Design review of a minibinder against a Bacillaceae VOC domain-containing protein

The site on this target, a VOC domain-containing protein from Bacillaceae, posed a problem of mixed chemistry. Its C-terminal helix and a neighboring loop set hydrophobic side chains among lysines, glutamines and an aspartate, so a binder had to cover greasy surface without stranding polar groups away from water.

Target sequence: MIKGLYEAHLPVCNLEISIPFYESLGLKLYKRDKDIAFFWIVENESWIGLWEGKEYKVNYHPALRHIAFQVSLHDLENAIHWLKQKGISARKDFGMEPIEPIVFPELAHASVYFNDPDGNSLEFITQLPVGLPKAEKMYLSEWKKQVQASLIDKV

Starting binder sequence: SRWRLTDDGSLLDLEAATSVTVEISDDLTATIELEPSEDGKTAEGTLTWRNSRGREVTFEDDFERVDQ

All structures and outcomes described here were computed predictions, and none came from an experiment. The 68-residue binder initially laid its strands against the target's helix, from Trp143 to the terminal Val155 just beyond it, and reached the target's loop at Gln127 and Pro129. Each variant carried binder mutations made on the baseline, meaning the best design up to that point.

The first variant changed serine 10 to threonine and aspartate 61 to asparagine. The serine, on strand 2, lay against target Ile152, and the aspartate, on strand 6, hydrogen-bonded to target Gln148. Given this pair, the model expected essentially unaltered binding, and the baseline stayed. Thr10 kept the Ile152 contact while Asn61 only grazed Gln148, suggesting that the hydrogen bond was not decisive here.

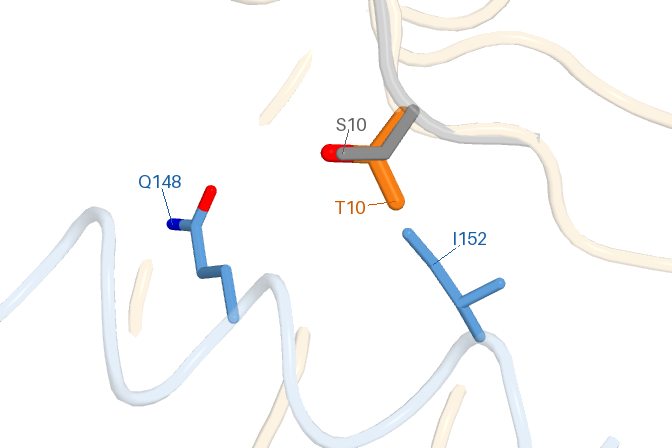
Serine 10 to threonine near target Gln148 and Ile152, with the old side chain in gray, the new one in orange and target residues in blue. These views use one predicted model apiece and draw its polar contacts as dashes; the text follows the consensus of the predictions, so the two can differ.

Next came leucine 5 to arginine, leucine 47 to lysine and phenylalanine 59 to valine. Both leucines touched target Ile152, and the phenylalanine covered target Lys144, Val147 and Gln148. This binder was predicted to be looser than the baseline. It could not be placed reliably, perhaps because two charges had entered a hydrophobic contact while a third side chain shrank.

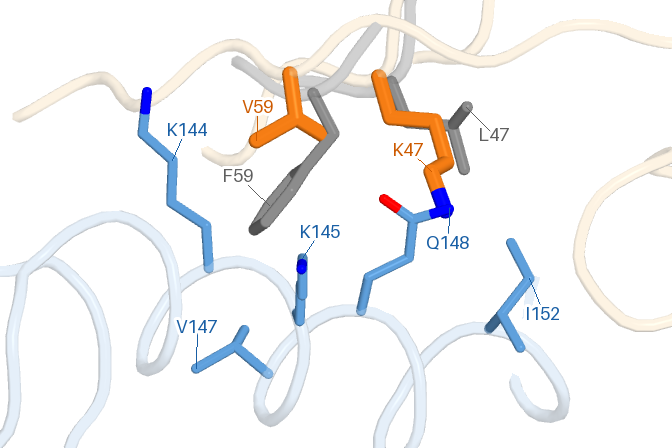
Phenylalanine 59 to valine and leucine 47 to lysine, overlaid on the earlier pose near target Lys144, Val147, Gln148 and Ile152.

Serine 10 to arginine was paired with phenylalanine 59 to leucine, altering the contact with target Ile152 and the ring over target Lys144, Val147 and Gln148. The predicted hold was far tighter, and this became the baseline. Arg10 lay along target Ala149, Ile152 and Asp153 and formed a salt bridge with Asp153, while Leu59 kept only Lys144. Arginine's long stem and charged tip plausibly suited this mixed patch, although neither mutation was tested alone.

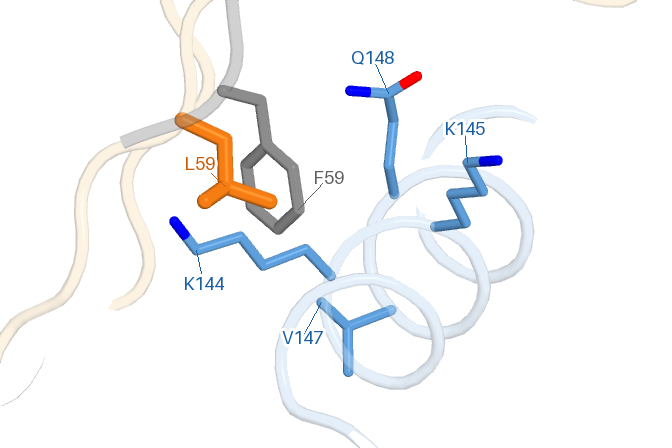
Phenylalanine 59 to leucine beside target Lys144, Lys145, Val147 and Gln148.

Aspartate 7 to tyrosine, aspartate 13 to valine and leucine 59 to glutamate followed. The aspartates merely brushed target Lys145 and Val155, respectively, and the leucine rested on target Lys144. The set was predicted to be strongly detrimental, with no dependable pose. Glutamate might have paired with the lysine, but nonpolar contact with the lysine's stem may have mattered more.

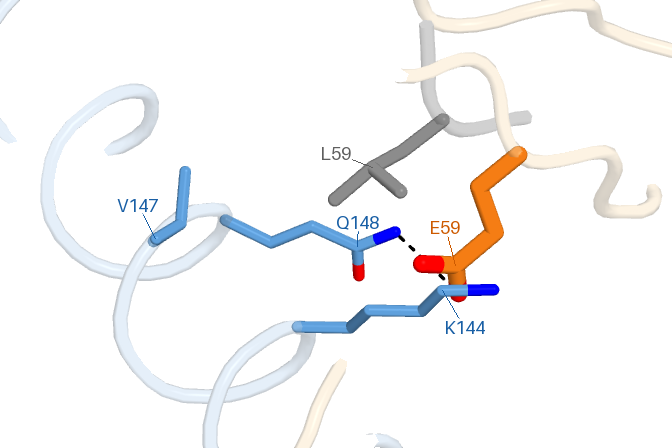
Leucine 59 to glutamate beside target Lys144, Val147 and Gln148.

Another variant combined arginine 10 to tyrosine, leucine 47 to tryptophan and asparagine 51 to isoleucine. The arginine bridged to target Asp153, and the other two, on strand 5, touched target Leu151 and Pro129. Per the model, recognition was probably severely impaired. No clear binding mode emerged, with the lost charge and crowding by tryptophan both possible causes.

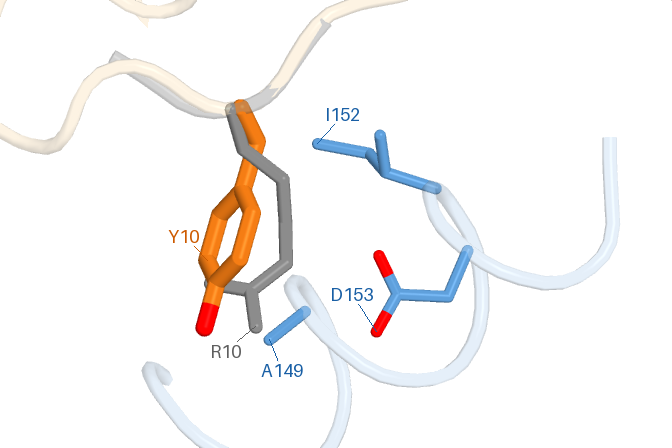
Arginine 10 to tyrosine, overlaid on the earlier pose near target Ala149, Ile152 and Asp153.

Aspartate 7 to glycine came with valine 20 to methionine and glutamate 56 to leucine. The valine, on strand 3, sat against target Val155, whereas the acidic residues skimmed target Lys145 and Pro129. Given these mutations, the model expected greatly diminished binding and left the pose uncertain. Methionine may have been too long for its space, or glycine may have loosened the binder's loop.

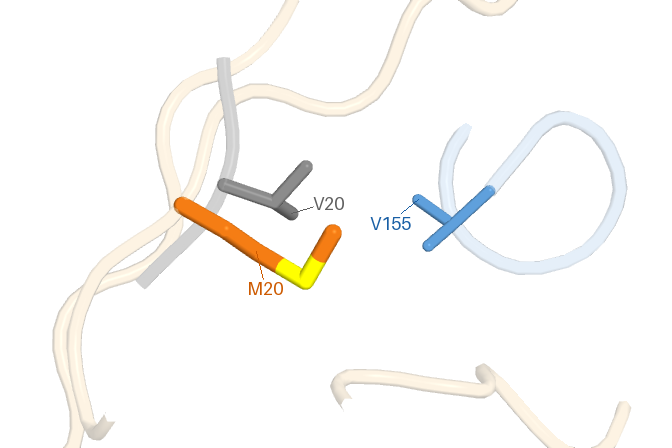
Valine 20 to methionine, overlaid on the earlier pose near target Val155.

Tryptophan 49 to tyrosine was tried with leucine 59 to glutamine. From strand 5, the tryptophan spanned target Pro129, Val130, Val147, Gln148 and Leu151, and the leucine met target Lys144. The binder was computed to be much looser than the baseline and had no settled placement. A smaller ring probably could not cover loop and helix together, though the polar glutamine may have contributed.

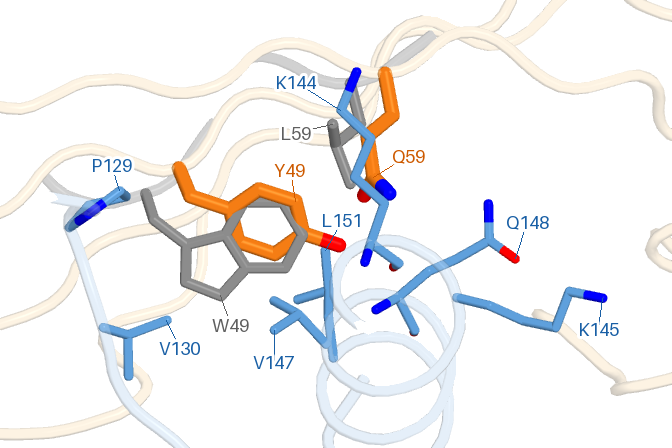
Tryptophan 49 to tyrosine and leucine 59 to glutamine near target Pro129, Val130, Lys144, Val147, Gln148 and Leu151.

The next mutations were leucine 11 to valine, leucine 12 to alanine and arginine 55 to alanine. Leu11 hardly reached target Ile152, Leu12 touched target Val155, and Arg55 contacted target Pro129 and hydrogen-bonded to target Gln127. The modelled hold tightened, and all three were carried forward. Val11 remained peripheral, Ala12 met both Ile152 and Val155, Ala55 kept Pro129, and binder Ile32 gained contact with Val155. Smaller side chains may have let the target's tail settle closer.

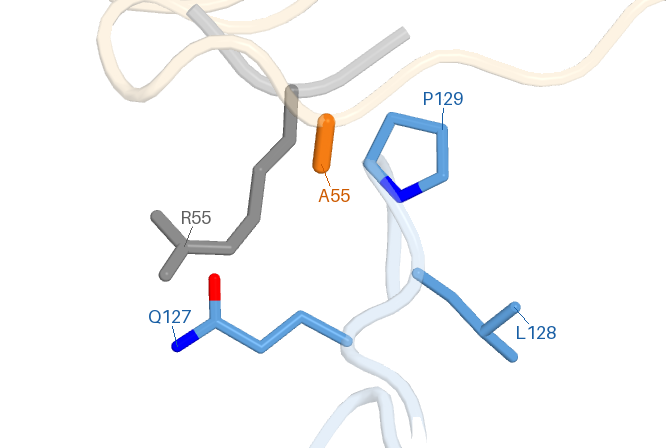
Arginine 55 to alanine beside target Gln127, Leu128 and Pro129.

On that baseline, aspartate 13 to isoleucine joined isoleucine 24 to glutamate. The aspartate grazed target Val155, and the strand 3 isoleucine leaned on target Lys154. The pair was predicted to be very harmful to binding. Yet Glu24 formed a salt bridge with Lys154, and the backbone of Ile13 hydrogen-bonded to that of Val155. Exposed polar bonds compete with water and may not have repaid the lost packing.

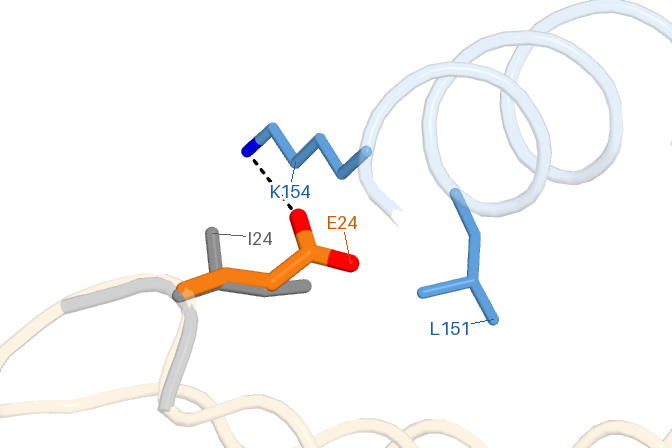
Isoleucine 24 to glutamate beside target Leu151 and Lys154.

Arginine 10 to tyrosine, asparagine 51 to leucine and leucine 59 to tyrosine replaced partners of target Asp153, Pro129 and Lys154's fellow helix lysine, Lys144, respectively. According to the model, recognition probably suffered badly. No trustworthy pose was available to explain this, although tyrosine could not have supplied arginine's salt bridge.

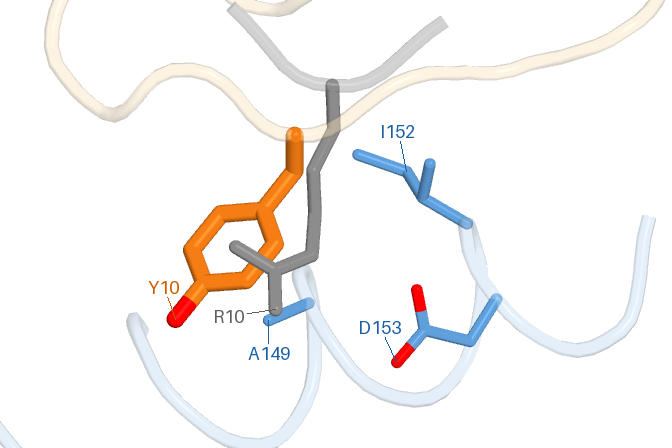
Arginine 10 to tyrosine beside target Ala149, Ile152 and Asp153.

Arginine 10 to valine was then combined with valine 22 to glutamate and leucine 47 to isoleucine. The arginine engaged target Ala149, Ile152 and Asp153, both other residues touched target Leu151, and Leu47 also reached Ile152. The model expected sharply reduced binding and found no convincing arrangement. Removing a charge pair while placing an acid beside a target leucine was a plausible cause.

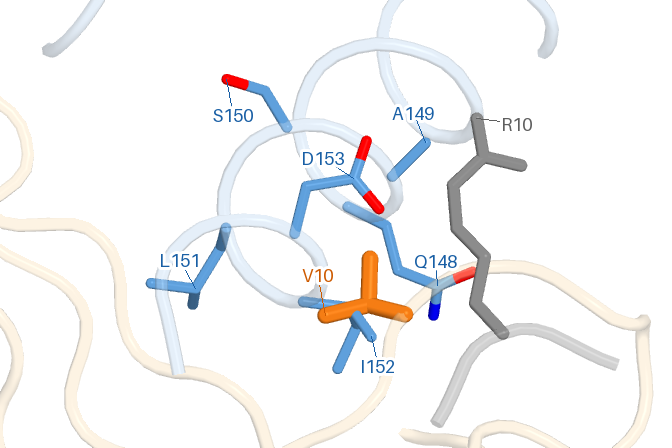
Arginine 10 to valine, overlaid on the earlier pose along target Gln148 through Asp153.

Aspartate 13 to leucine, leucine 47 to lysine and arginine 50 to histidine came next. Only Leu47 had substantial contacts, with target Leu151 and Ile152, while the others brushed target Val155 and Pro129. The prediction was a far looser binder, of uncertain orientation. The cost of burying lysine against hydrophobic residues would fit both variants that carried it.

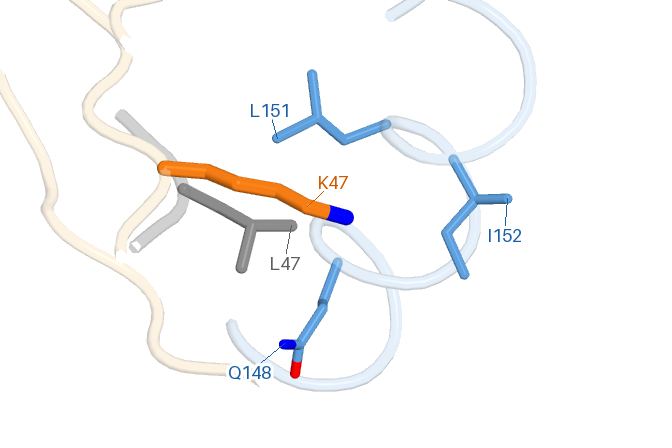
Leucine 47 to lysine beside target Gln148, Leu151 and Ile152.

A further variant changed isoleucine 32 to alanine, aspartate 61 to glutamate and phenylalanine 63 to valine. Ile32, on strand 4, touched target Leu151 and Val155, Asp61 hydrogen-bonded to target Gln148, and Phe63 met target Ile152. The computed hold became much weaker, without a reliable pose. Trimming two large hydrophobic residues may have hollowed out the surface that received the helix.

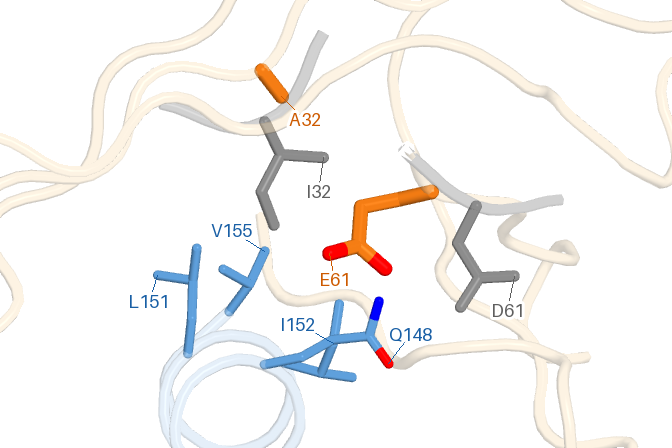
Isoleucine 32 to alanine and aspartate 61 to glutamate, overlaid on the earlier pose near target Gln148, Leu151, Ile152 and Val155.

Leucine 47 to tyrosine, asparagine 51 to isoleucine and leucine 59 to tryptophan altered contacts with the target's Leu151 and Ile152, its Pro129 and its Lys144, respectively. Together they were predicted to be highly detrimental. Trp59 spread across target Leu73, Trp143, Lys144 and Val147 and hydrogen-bonded to Gln148. However, Ile51 made no lasting contact, binder Tyr47 and Arg10 lost Ile152, and binder Ala12 lost target Val155. Added bulk may have pried the helix's end away.

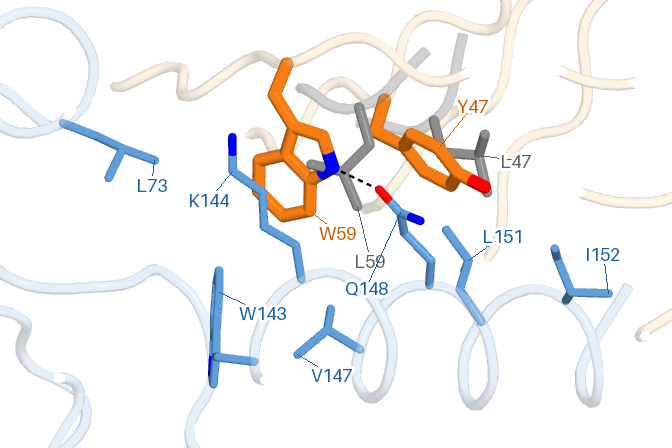
Leucine 59 to tryptophan and leucine 47 to tyrosine near target Leu73, Trp143, Lys144, Gln148, Leu151 and Ile152.

Aspartate 13 to glutamate accompanied asparagine 51 to tyrosine. The aspartate scarcely met target Val155, and the asparagine rested on target Pro129. Per the model, recognition was probably much poorer, and the complex was ill defined. Tyrosine might have crowded the target's loop, but there were no contacts to confirm it.

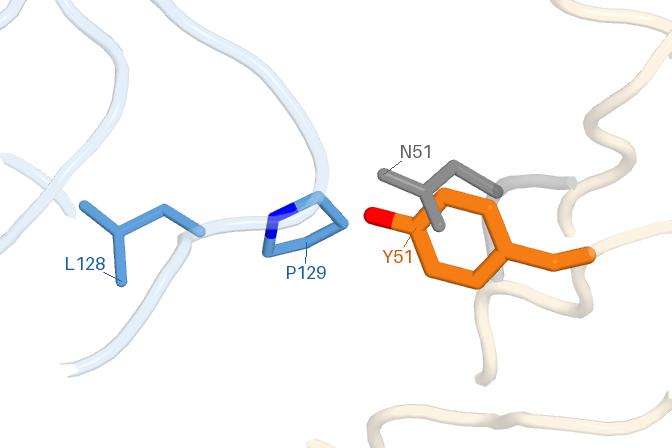
Asparagine 51 to tyrosine beside target Leu128 and Pro129.

Asparagine 51 to aspartate, alanine 55 to arginine and aspartate 61 to asparagine were made together. The first two positions touched target Pro129, and the third hydrogen-bonded to target Gln148. Given this set, the model expected diminished binding. Asp51 and Asn61 preserved their contacts and Arg55 regained its hydrogen bond to target Gln127, but both Arg55 and binder Trp49 lost Pro129. Covering the proline may have been worth more than that bond.

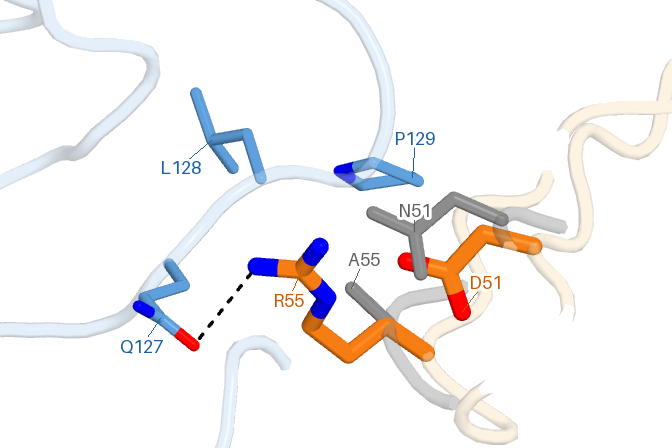
Alanine 55 to arginine and asparagine 51 to aspartate beside target Gln127, Leu128 and Pro129.

Leucine 5 to valine, alanine 12 to phenylalanine and leucine 47 to isoleucine followed. Leu5 touched target Gln148, Ala12 met target Ile152 and Val155, and Leu47 met target Leu151 and Ile152. The binder was modelled as far looser than the baseline. Its pose shifted, with Val5 on Ile152 and neither Phe12 nor Ile47 in steady contact. The large ring may have displaced the target's tail.

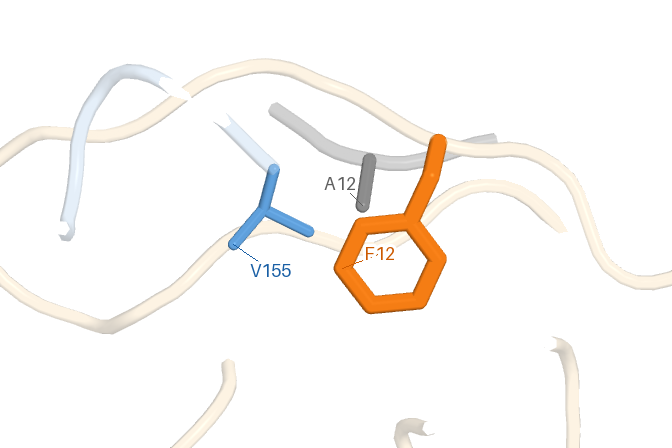
Alanine 12 to phenylalanine near target Val155, with the old binder overlaid on the new pose.

Leucine 5 to alanine, arginine 10 to lysine and leucine 59 to phenylalanine changed partners of target Gln148, Asp153 and Lys144, respectively. The predicted grip slackened greatly. Lys10 kept the salt bridge and Phe59 added target Val147 and Gln148, but Ala5 barely reached the target, and binder Ala12 and Val22 lost their hydrophobic contacts. A salt bridge apparently was not sufficient without the surrounding packing.

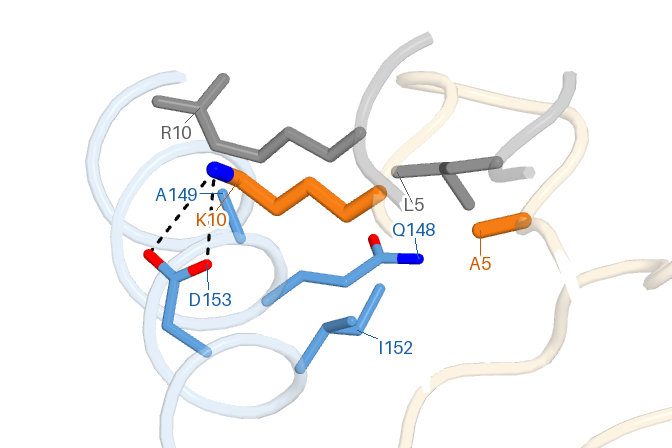
Arginine 10 to lysine and leucine 5 to alanine beside target Gln148, Ala149, Ile152 and Asp153.

Leucine 5 to aspartate was combined with aspartate 7 to glutamate and valine 22 to leucine. Leu5, on strand 1, touched target Gln148, Asp7 had no consistent partner, and Val22 touched target Leu151. The set was predicted to benefit binding and became the baseline. Asp5 met target Ile152, Glu7 stayed free, and Leu22 reached target Lys154 and Val155. Binder Leu14 also gained Val155, while binder Trp49 added target Ser150 and a hydrogen bond to the backbone of target Val147. The longer leucine may have seated the tail better, but the contacts did not explain why aspartate was tolerated at position 5.

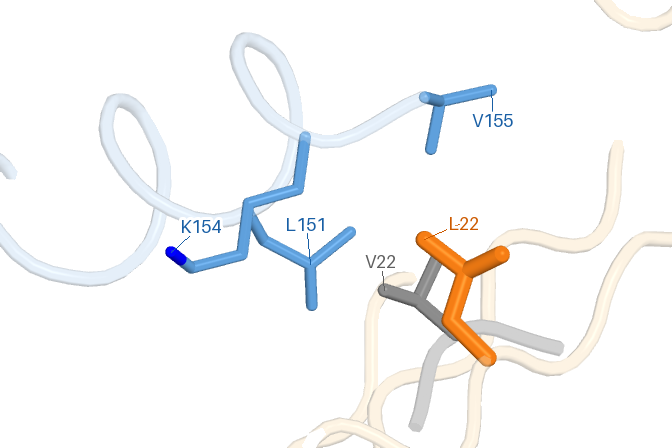
Valine 22 to leucine beside target Leu151, Lys154 and Val155.

That variant was the best overall, with a confidently modelled interface and far better predicted binding than the start. It carried Asp5, Glu7, Arg10, Val11, Ala12, Leu22, Ala55 and Leu59 as its accumulated mutations.

Final binder sequence: SRWRDTEDGRVADLEAATSVTLEISDDLTATIELEPSEDGKTAEGTLTWRNSRGAEVTLEDDFERVDQ

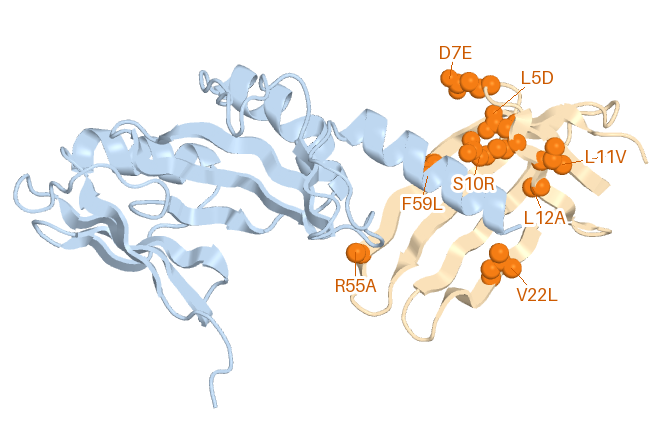
The whole final complex, with the target in pale blue, the binder in pale orange and side chains that differ from the start as orange spheres.

The predictions favored a closely fitted hydrophobic cradle for the target's Leu151, Ile152, Lys154 and Val155. The binder supplied it with aliphatic residues at 14, 22, 24, 32 and 47, phenylalanine at 63 and small alanines at 12 and 30. Binder Trp49 spanned the target's helix and loop, Asn51, Ala55 and Val57 covered target Pro129, and a medium-sized leucine at 59 met target Lys144. For polar partners, the preferred design offered arginine at 10 to target Asp153 and aspartate at 61 to target Gln148, although the latter bond seemed dispensable in the starting design.

The predictions disfavored variants with charges at binder positions 22, 24 or 47, new aromatic bulk at 12, 47, 51 or 59, polar residues at 59, smaller side chains at 32, 49 or 63, or any tested replacement of Arg10 or Asn51. Because every variant carried several mutations, these preferences remained inferences from combinations. Across them, a new salt bridge or hydrogen bond was generally not favored when it came at the expense of existing hydrophobic packing.